The starting design is a 120-residue nanobody modelled against a DUF6415 family natural product biosynthesis protein from an unclassified Streptomyces, possibly just one domain of it.

Target sequence: MLGLLRRWAWTALDSEAVLDDVATALDGMTPSEEAIGTFVRRLRGHLMQLVDIAVSTRVRQKSAYADILIQQARALRAEEMPGGHHRGVPHLRRTAWFVSELLDQLVALGSIEGAA

Starting nanobody: EVQLVESGGGLVQAGGSLRLSCAASGFHGVQWSQYWYRQAPGKEREWVAAIITANSSFYADSVKGRFTISRDNSKNTVYLQMNSLKPEDTAVYYCNVADHVVKIWIWRYWGQGTQVTVSS

Predicted starting complex, target first:
């Protein structure tokens, strides 16, 4: 039963939205100052959803690297929201990177299927 | 197509140093993560080090302070500088890359491995 609930939870992940937001933050044009806050909040939401999946599927016990990523994600989530464009863009890109890395680990470890 | 060529393994006495190289070609994206893993006989493969798009580096506890991962983007080559080697570092070392194809899939590629043997 618990395994079925974990599978159901990760199948509800909007992987297309996660991947689109990562692409915008890493490969796209620099967002406007108005958009930075919104993007950071969305990426933090994705990040914490992935952390929840990782914890509920016991990924920390299976991968030292994934455990490091979870610790970094929690630290990043605890940072204050950046003010202004100068600090905001680096923070946005760092947040997007951790989303991408944690997603990769969850797919590699079988916690999330990579199918569309 | 991504191709990985590992080199730099060999036999070394405890306390010595080696530098492993992983030359990579055929990259298509900008979100590349590069890793070293190792596998000792009779053991499961374990992660050793990672270097990522933002040039942040991470290390397993067993190698912190002794190993340094670095990247030369002009040569598309990742290095693992291994200092103060111990017999327990004896393993086949594998280069691994993850191509973060952001809109579809994360693709992972492995090298064939290079043997590192540390004698006491």
């Amino acid at each position: 039963m618990l395994g079925l609930l974990r599978r159901w939870a990760w199948t509800a992940l909007d992987s297309e939205a996660v991947l689109d937001d990562v692409a915008t933050a890493l490969d796209g044009m620099t967002p406007s100052e108005e958009a930075i806050g919104t993007f950071v909040r969305r990426l933090r939401g994705h990040l914490m959803q992935l952390v929840d999946i990782a914890v509920s599927t016991r990924v920390r016990q299976k991968s030292a690297y994934a455990d490091i990523l979870i610790q970094q994600a929690r630290a990043l989530r605890a940072e204050e929201m950046p003010g202004g464009h100068h600090r905001g863009v680096p923070h946005l890109r760092r947040t997007a990177w951790f989303v991408s890395e944690l997603l990769d680990q969850l797919v590699a470890l079988g916690s999330i299927e990579g199918a569309a | 197509e991504v191709q990985l060529v590992e080199s730099g393994g060999g036999l070394v006495q405890a306390g010595g140093s080696l530098r492993l190289s992983c030359a990579a070609s055929g990259f298509h994206g900008v979100q590349w993560s590069q890793y070293w893993y190792r596998q000792a006989p009779g053991k499961e493969r374990e992660w050793v080090a990672a270097i990522i798009t933002a040039n942040s580096s991470f290390y397993a506890d067993s190698v912190k302070g002794r190993f340094t991962i670095s990247r030369d983007n002009s040569k598309n080559t990742v290095y693992l500088q291994m200092n103060s080697l111990k017999p327990e570092d004896t393993a086949v070392y594998y280069c691994n890359v993850a191509d973060h194809v952001v809109k579809i899939w994360i693709w992972r590629y492995w090298g064939q491995g290079t043997q590192v043997t540390v004698s006491s």

Residues are numbered sequentially along each chain, without an antibody numbering scheme. The nanobody sits on a largely helical surface. Its framework Trp47 and CDR2 residues Ala50 and Phe58 gather around the target's Tyr65, while Ile52 and Thr53 lie against the target's Trp97. Ser33 and Tyr35 in CDR1 and His100 in CDR3 hydrogen-bond to the target's Glu101, and Arg108 in CDR3 forms a salt bridge with the target's Asp104.

Structures and outcomes alike are computed: a prediction model's interface score decides each comparison, and nothing is assayed. Each step mutates the reference, the best design up to that point.

The first step is S56I, at a CDR2 serine with no consistent target contact. The mutant ranks higher and becomes the reference. Ile56 only grazes the target's Arg94, but CDR3 also rearranges: Lys103 gains a salt bridge to the target's Asp20, and Trp105 moves from the target's Gly114 and Ala115 to its Leu103. The gain may owe as much to these changes as to the added hydrophobic surface.

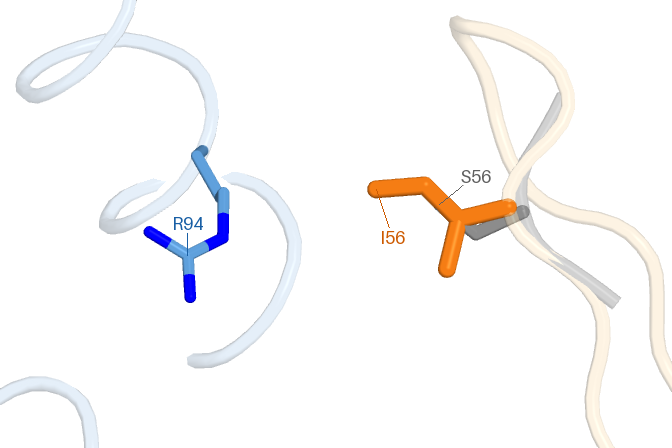
S56I beside the target's Arg94, with the old side chain gray, the new one orange and target residues blue. Dashes in these pictures mark polar contacts in a single prediction; the discussion ignores those that don't recur across predictions.

K103R replaces that CDR3 lysine, which lies against the target's Leu19 as well as pairing with Asp20. Predicted affinity decreases, so lysine stays. Arginine keeps the salt bridge but gives up Leu19, and the binder's Ile106 leaves the target's Asp104. Charge alone is apparently not enough, and the slimmer lysine may fit better.

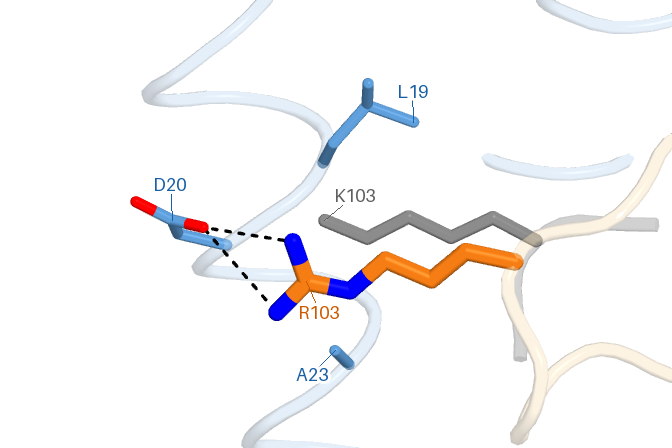
K103R with the target's Leu19, Asp20 and Ala23.

I52A shortens a CDR2 side chain that rests on the target's Glu101. The design ranks far lower and is dropped. The model no longer places the nanobody with confidence, so there are no new contacts to interpret, but a methyl group plausibly leaves too much space unfilled.

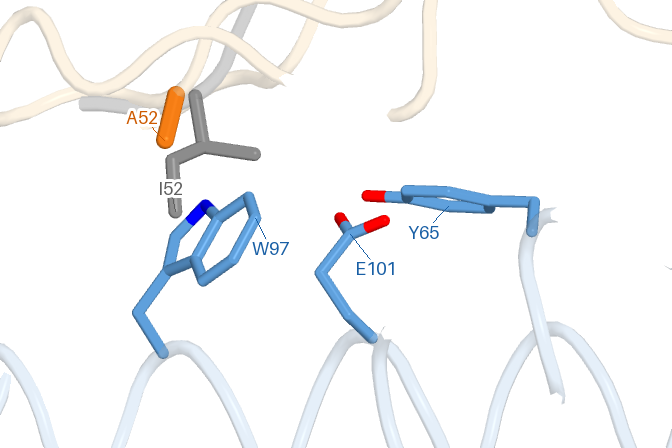
I52A with the target's Tyr65, Trp97 and Glu101.

The next step combines T53F in CDR2 with I106R in CDR3. The threonine touches the target's Trp97, and the isoleucine its Asp104. Predicted binding is stronger, and both mutations are carried forward. Phe53 spreads across the target's Arg94, Trp97 and Phe98, Arg106 reaches its Ala116, and the binder's Arg108 pairs with Asp104 again. A ring suits a patch of aromatic and arginine side chains, but the two mutations' contributions cannot be separated.

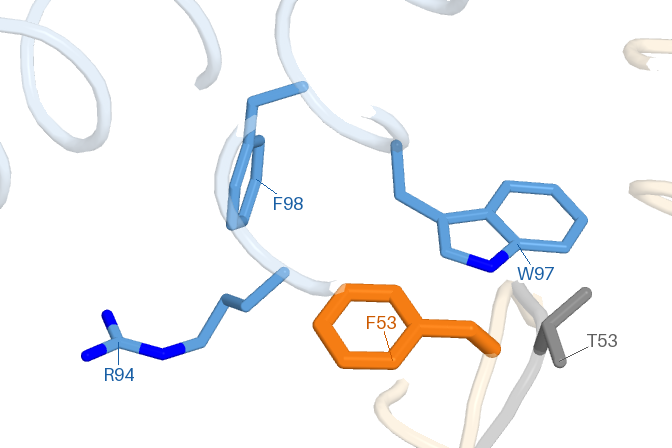
T53F with the target's Arg94, Trp97 and Phe98.

I52N puts a polar amide in place of the isoleucine, which now contacts the target's Phe98 and Glu101. This is far inferior by the score and is discarded. The pose shifts, Asn52 touches Trp97 instead, and the binder's Ser33 trades its hydrogen bond to Glu101 for one to Trp97. Asparagine is close to isoleucine in size, so the position probably needs hydrophobic character as well as bulk.

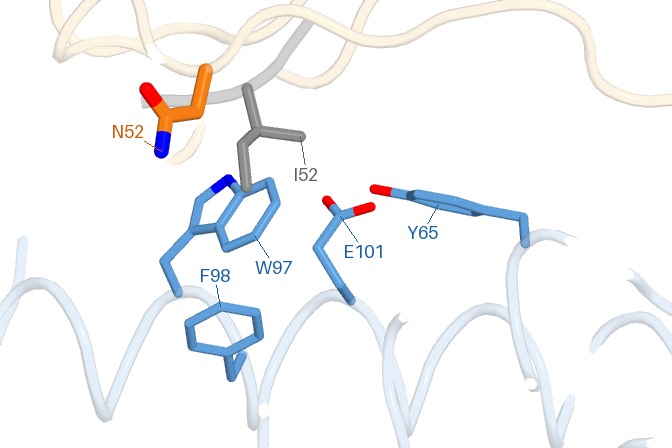
I52N with the target's Tyr65, Trp97, Phe98 and Glu101.

F53I and A98T then go in together. Phe53 covers the target's Arg94, Trp97 and Phe98, while Ala98 in CDR3 just brushes the target's Asp104. The pair is predicted to weaken binding, and neither is kept. Thr98 gains a hydrogen bond to Asp104, but Ile53 retains only Trp97. Losing the ring's coverage may outweigh the new bond, although the threonine could carry a cost of its own.

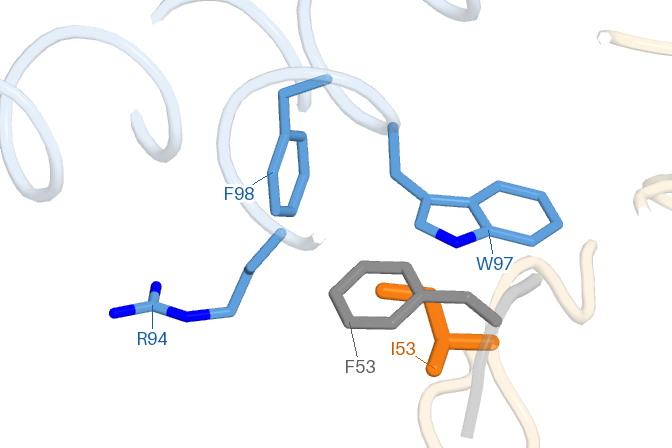
F53I with the target's Arg94, Trp97 and Phe98.

F58L alters the CDR2 phenylalanine lying against the target's Tyr65, Ile68, Gln72 and Phe98. Predicted affinity increases, making this the new reference. Leu58 keeps only Ile68 and Gln72, but the binder's Ile56 now reaches Phe98, its Phe53 reaches Arg93, and its Ser33 adds a hydrogen bond to Trp97. CDR3 loses its contacts with the target's Leu19 and Asp20. The smaller side chain may let its neighbours settle more closely onto the Trp97 helix.

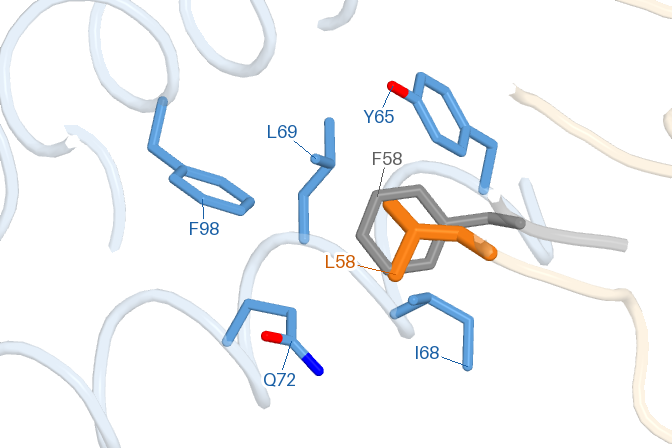
F58L with the target's Tyr65, Ile68, Leu69, Gln72 and Phe98.

Next come F53L and R108V, replacing the ring on the target's Arg93, Arg94 and Trp97 and the arginine paired with its Asp104. Predicted binding is much weaker, and the reference stands. Leu53 loses Arg93, Val108 finds no lasting partner, and the binder's Ser33 no longer bonds to Trp97. Reduced packing, the missing salt bridge or both could be responsible.

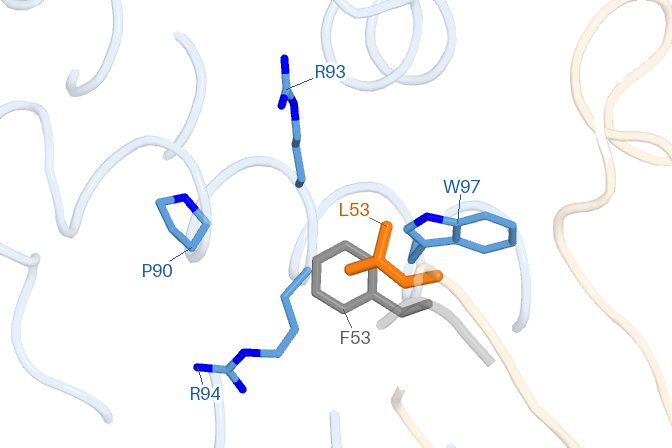
F53L with the target's Pro90, Arg93, Arg94 and Trp97.

A50G removes the CDR2 methyl group that sits against the target's Tyr65. The mutant ranks far lower, so alanine remains. Gly50 makes no stable contact, the pose shifts, and the binder's Ile52 comes off the target's Glu101, which picks up a salt bridge from Arg108. Glycine probably both leaves a gap and loosens the strand leading into CDR2.

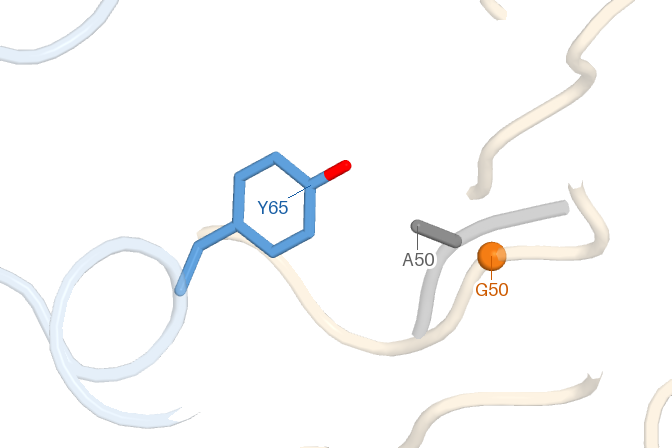
A50G with the target's Tyr65.

Y59F takes the hydroxyl off a CDR2 tyrosine that only skims the target's Ile68. The result is inferior by the score and is set aside. Phe59 skims Ile68 in the same way, yet the binder's Ser33 loses Trp97 and its Ile56 loses Phe98. The effect looks indirect, and the contacts at position 59 do not explain it.

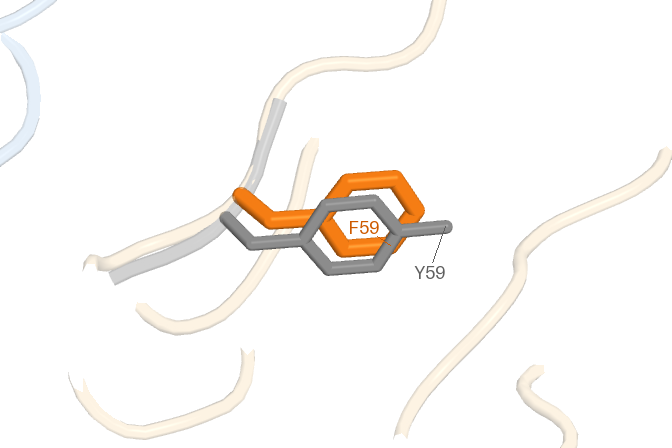
Y59F, with no target residue close enough to be drawn.

I104D introduces a negative charge at a CDR3 isoleucine that contacts the target's Leu103. Predicted affinity decreases, and isoleucine is retained. The aspartate has no regular target partner, although the binder's Lys103 and Trp105 recover the target's Asp20 and Leu19, respectively. Those contacts seem not to compensate for the lost hydrophobic pairing, and an acid may be unwelcome on this acidic face.

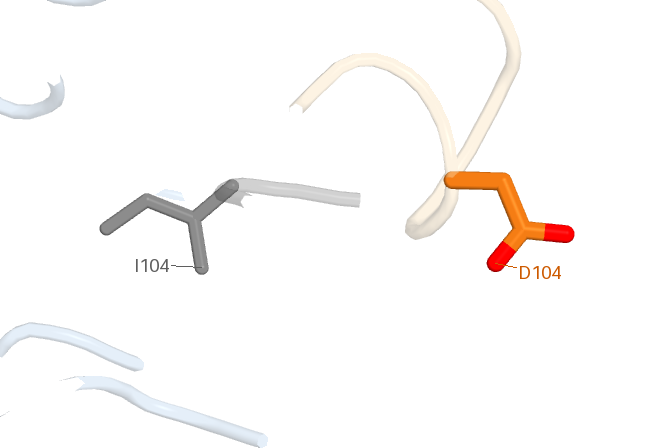
I104D, with the old binder laid onto the new pose and no target residue close enough to be drawn.

H100V replaces the CDR3 histidine that both packs against and hydrogen-bonds to the target's Trp97, Ser100 and Glu101. The mutation is predicted to strengthen binding and joins the reference. Val100 rests on Trp97 and has a backbone hydrogen bond to the target's Ser100. A compact hydrophobic group may fit beside the tryptophan more easily, and the histidine's bonds may not have repaid the cost of burying a polar ring.

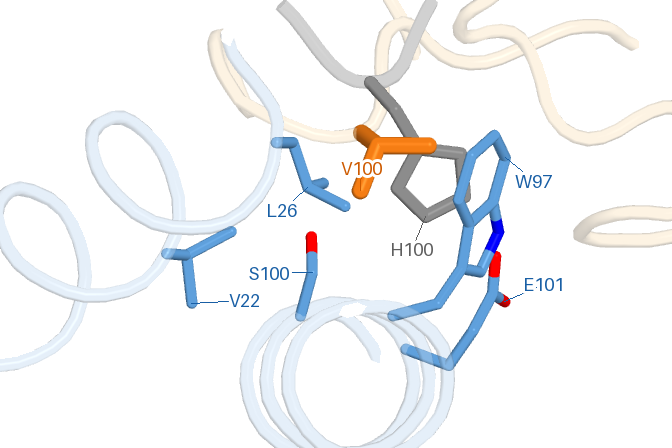
H100V with the target's Val22, Leu26, Trp97, Ser100 and Glu101.

W32Y exchanges aromatics at a CDR1 position in glancing contact with the target's Trp97. Predicted binding is essentially unchanged, and the reference keeps its tryptophan. Tyr32 is just as peripheral, which probably explains why either ring serves. A new contact between the binder's Trp105 and the target's Val107 brings no evident benefit.

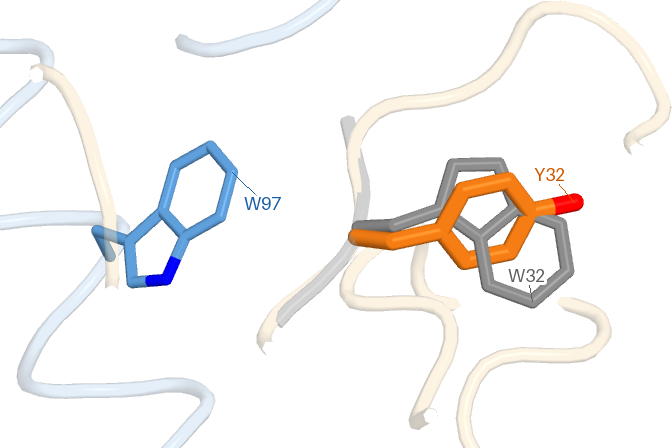
W32Y with the target's Trp97.

I52N is now tried in the background carrying Leu58 and Val100, where the isoleucine touches the target's Trp97, Phe98 and Glu101. It ranks lower and is not adopted. Asn52 holds only Trp97, and the binder's Phe53 slides from the target's Arg93 and Arg94 to its Leu26. The penalty is milder than before, but it again suggests that a hydrophobic residue here keeps CDR2 seated.

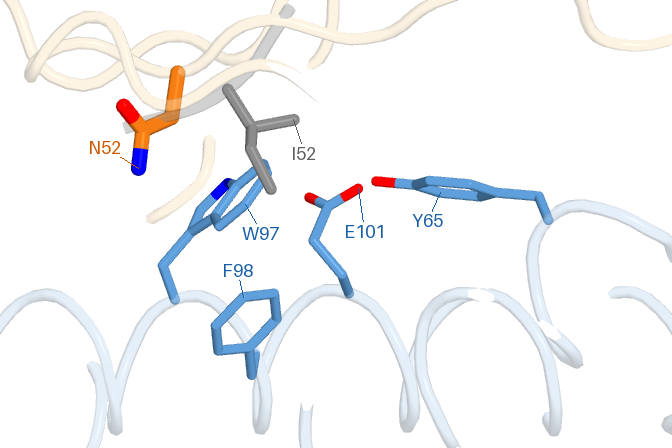
I52N in the newer background, with the target's Tyr65, Trp97, Phe98 and Glu101.

S33T adds a methyl group to the CDR1 serine that hydrogen-bonds to the target's Trp97 and Glu101. Predicted affinity decreases sharply, so serine stays. Thr33 still bonds to Glu101 and now presses against it, but the bond to Trp97 is gone. The site is probably too tight for a branched side chain to aim its hydroxyl well.

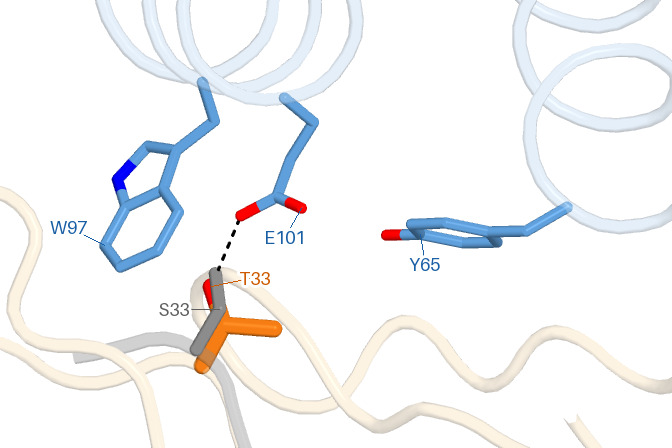
S33T with the target's Tyr65, Trp97 and Glu101.

Q34T changes the neighbouring CDR1 glutamine, which has no persistent contact with the target. The design is far inferior by the score and is not kept. Thr34 makes no contact either, but the binder's Gln31 loses both its packing against the target's Leu26 and its hydrogen bond to that residue's backbone. Gln34 may support the shape of CDR1 from within.

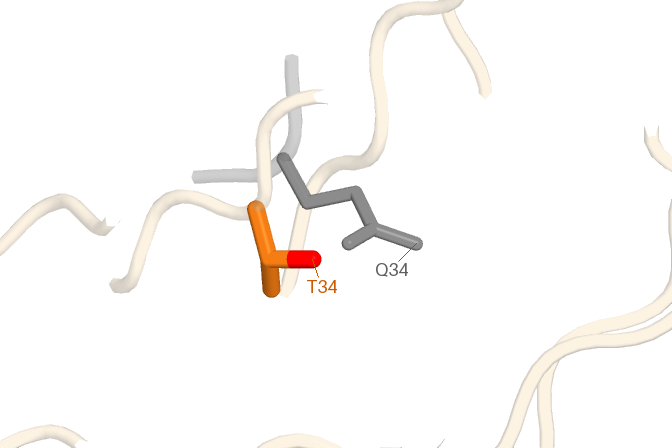
Q34T, with no target residue close enough to be drawn.

The best design overall is therefore the reference reached with H100V, which carries T53F, S56I, F58L, H100V and I106R. It ranks far higher than the start, and its interface is predicted with confidence.

Final nanobody: EVQLVESGGGLVQAGGSLRLSCAASGFHGVQWSQYWYRQAPGKEREWVAAIIFANISLYADSVKGRFTISRDNSKNTVYLQMNSLKPEDTAVYYCNVADVVVKIWRWRYWGQGTQVTVSS

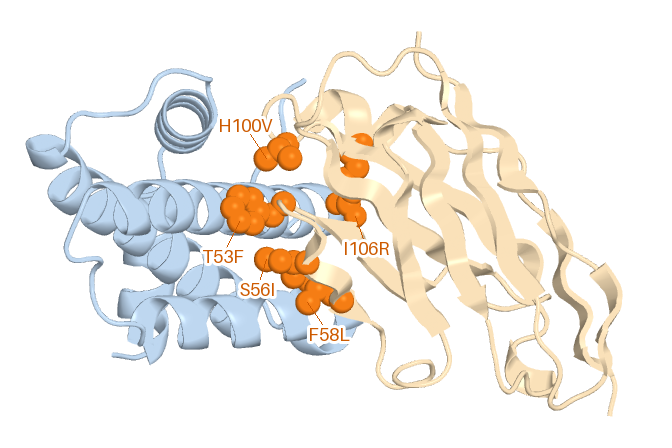
The whole final complex, with the target pale blue, the binder pale orange and the side chains that differ from the start as orange spheres.

The predictions favor a binder that covers the target's Trp97 and Phe98 with well-fitted hydrophobic side chains and offers hydroxyls to its Glu101. On the binder, that means isoleucine at 52, valine at 100 and isoleucine at 56, with serine at 33 and tyrosine at 35 supplying the hydrogen bonds. Phenylalanine at 53 appears to suit the target's Arg93, Arg94 and Trp97, though it is never changed alone. Over the target's Tyr65 and Ile68, the preferred arrangement has Trp47, a small alanine at 50 and leucine rather than phenylalanine at 58. At the other edge, the binder's Gln31 holds the target's Leu26.

The changes to avoid, by these predictions, are a small or polar residue at binder position 52, glycine at 50, threonine at 33, arginine at 103 and aspartate at 104. The binder's Gln34 and Tyr59 are best retained even though they hardly meet the target, and so, more tentatively, is Arg108. Fit seems to count for more than the sheer extent of contact, since Leu58 and Val100 each touch less of the target than the residues they replace and both improve predicted binding.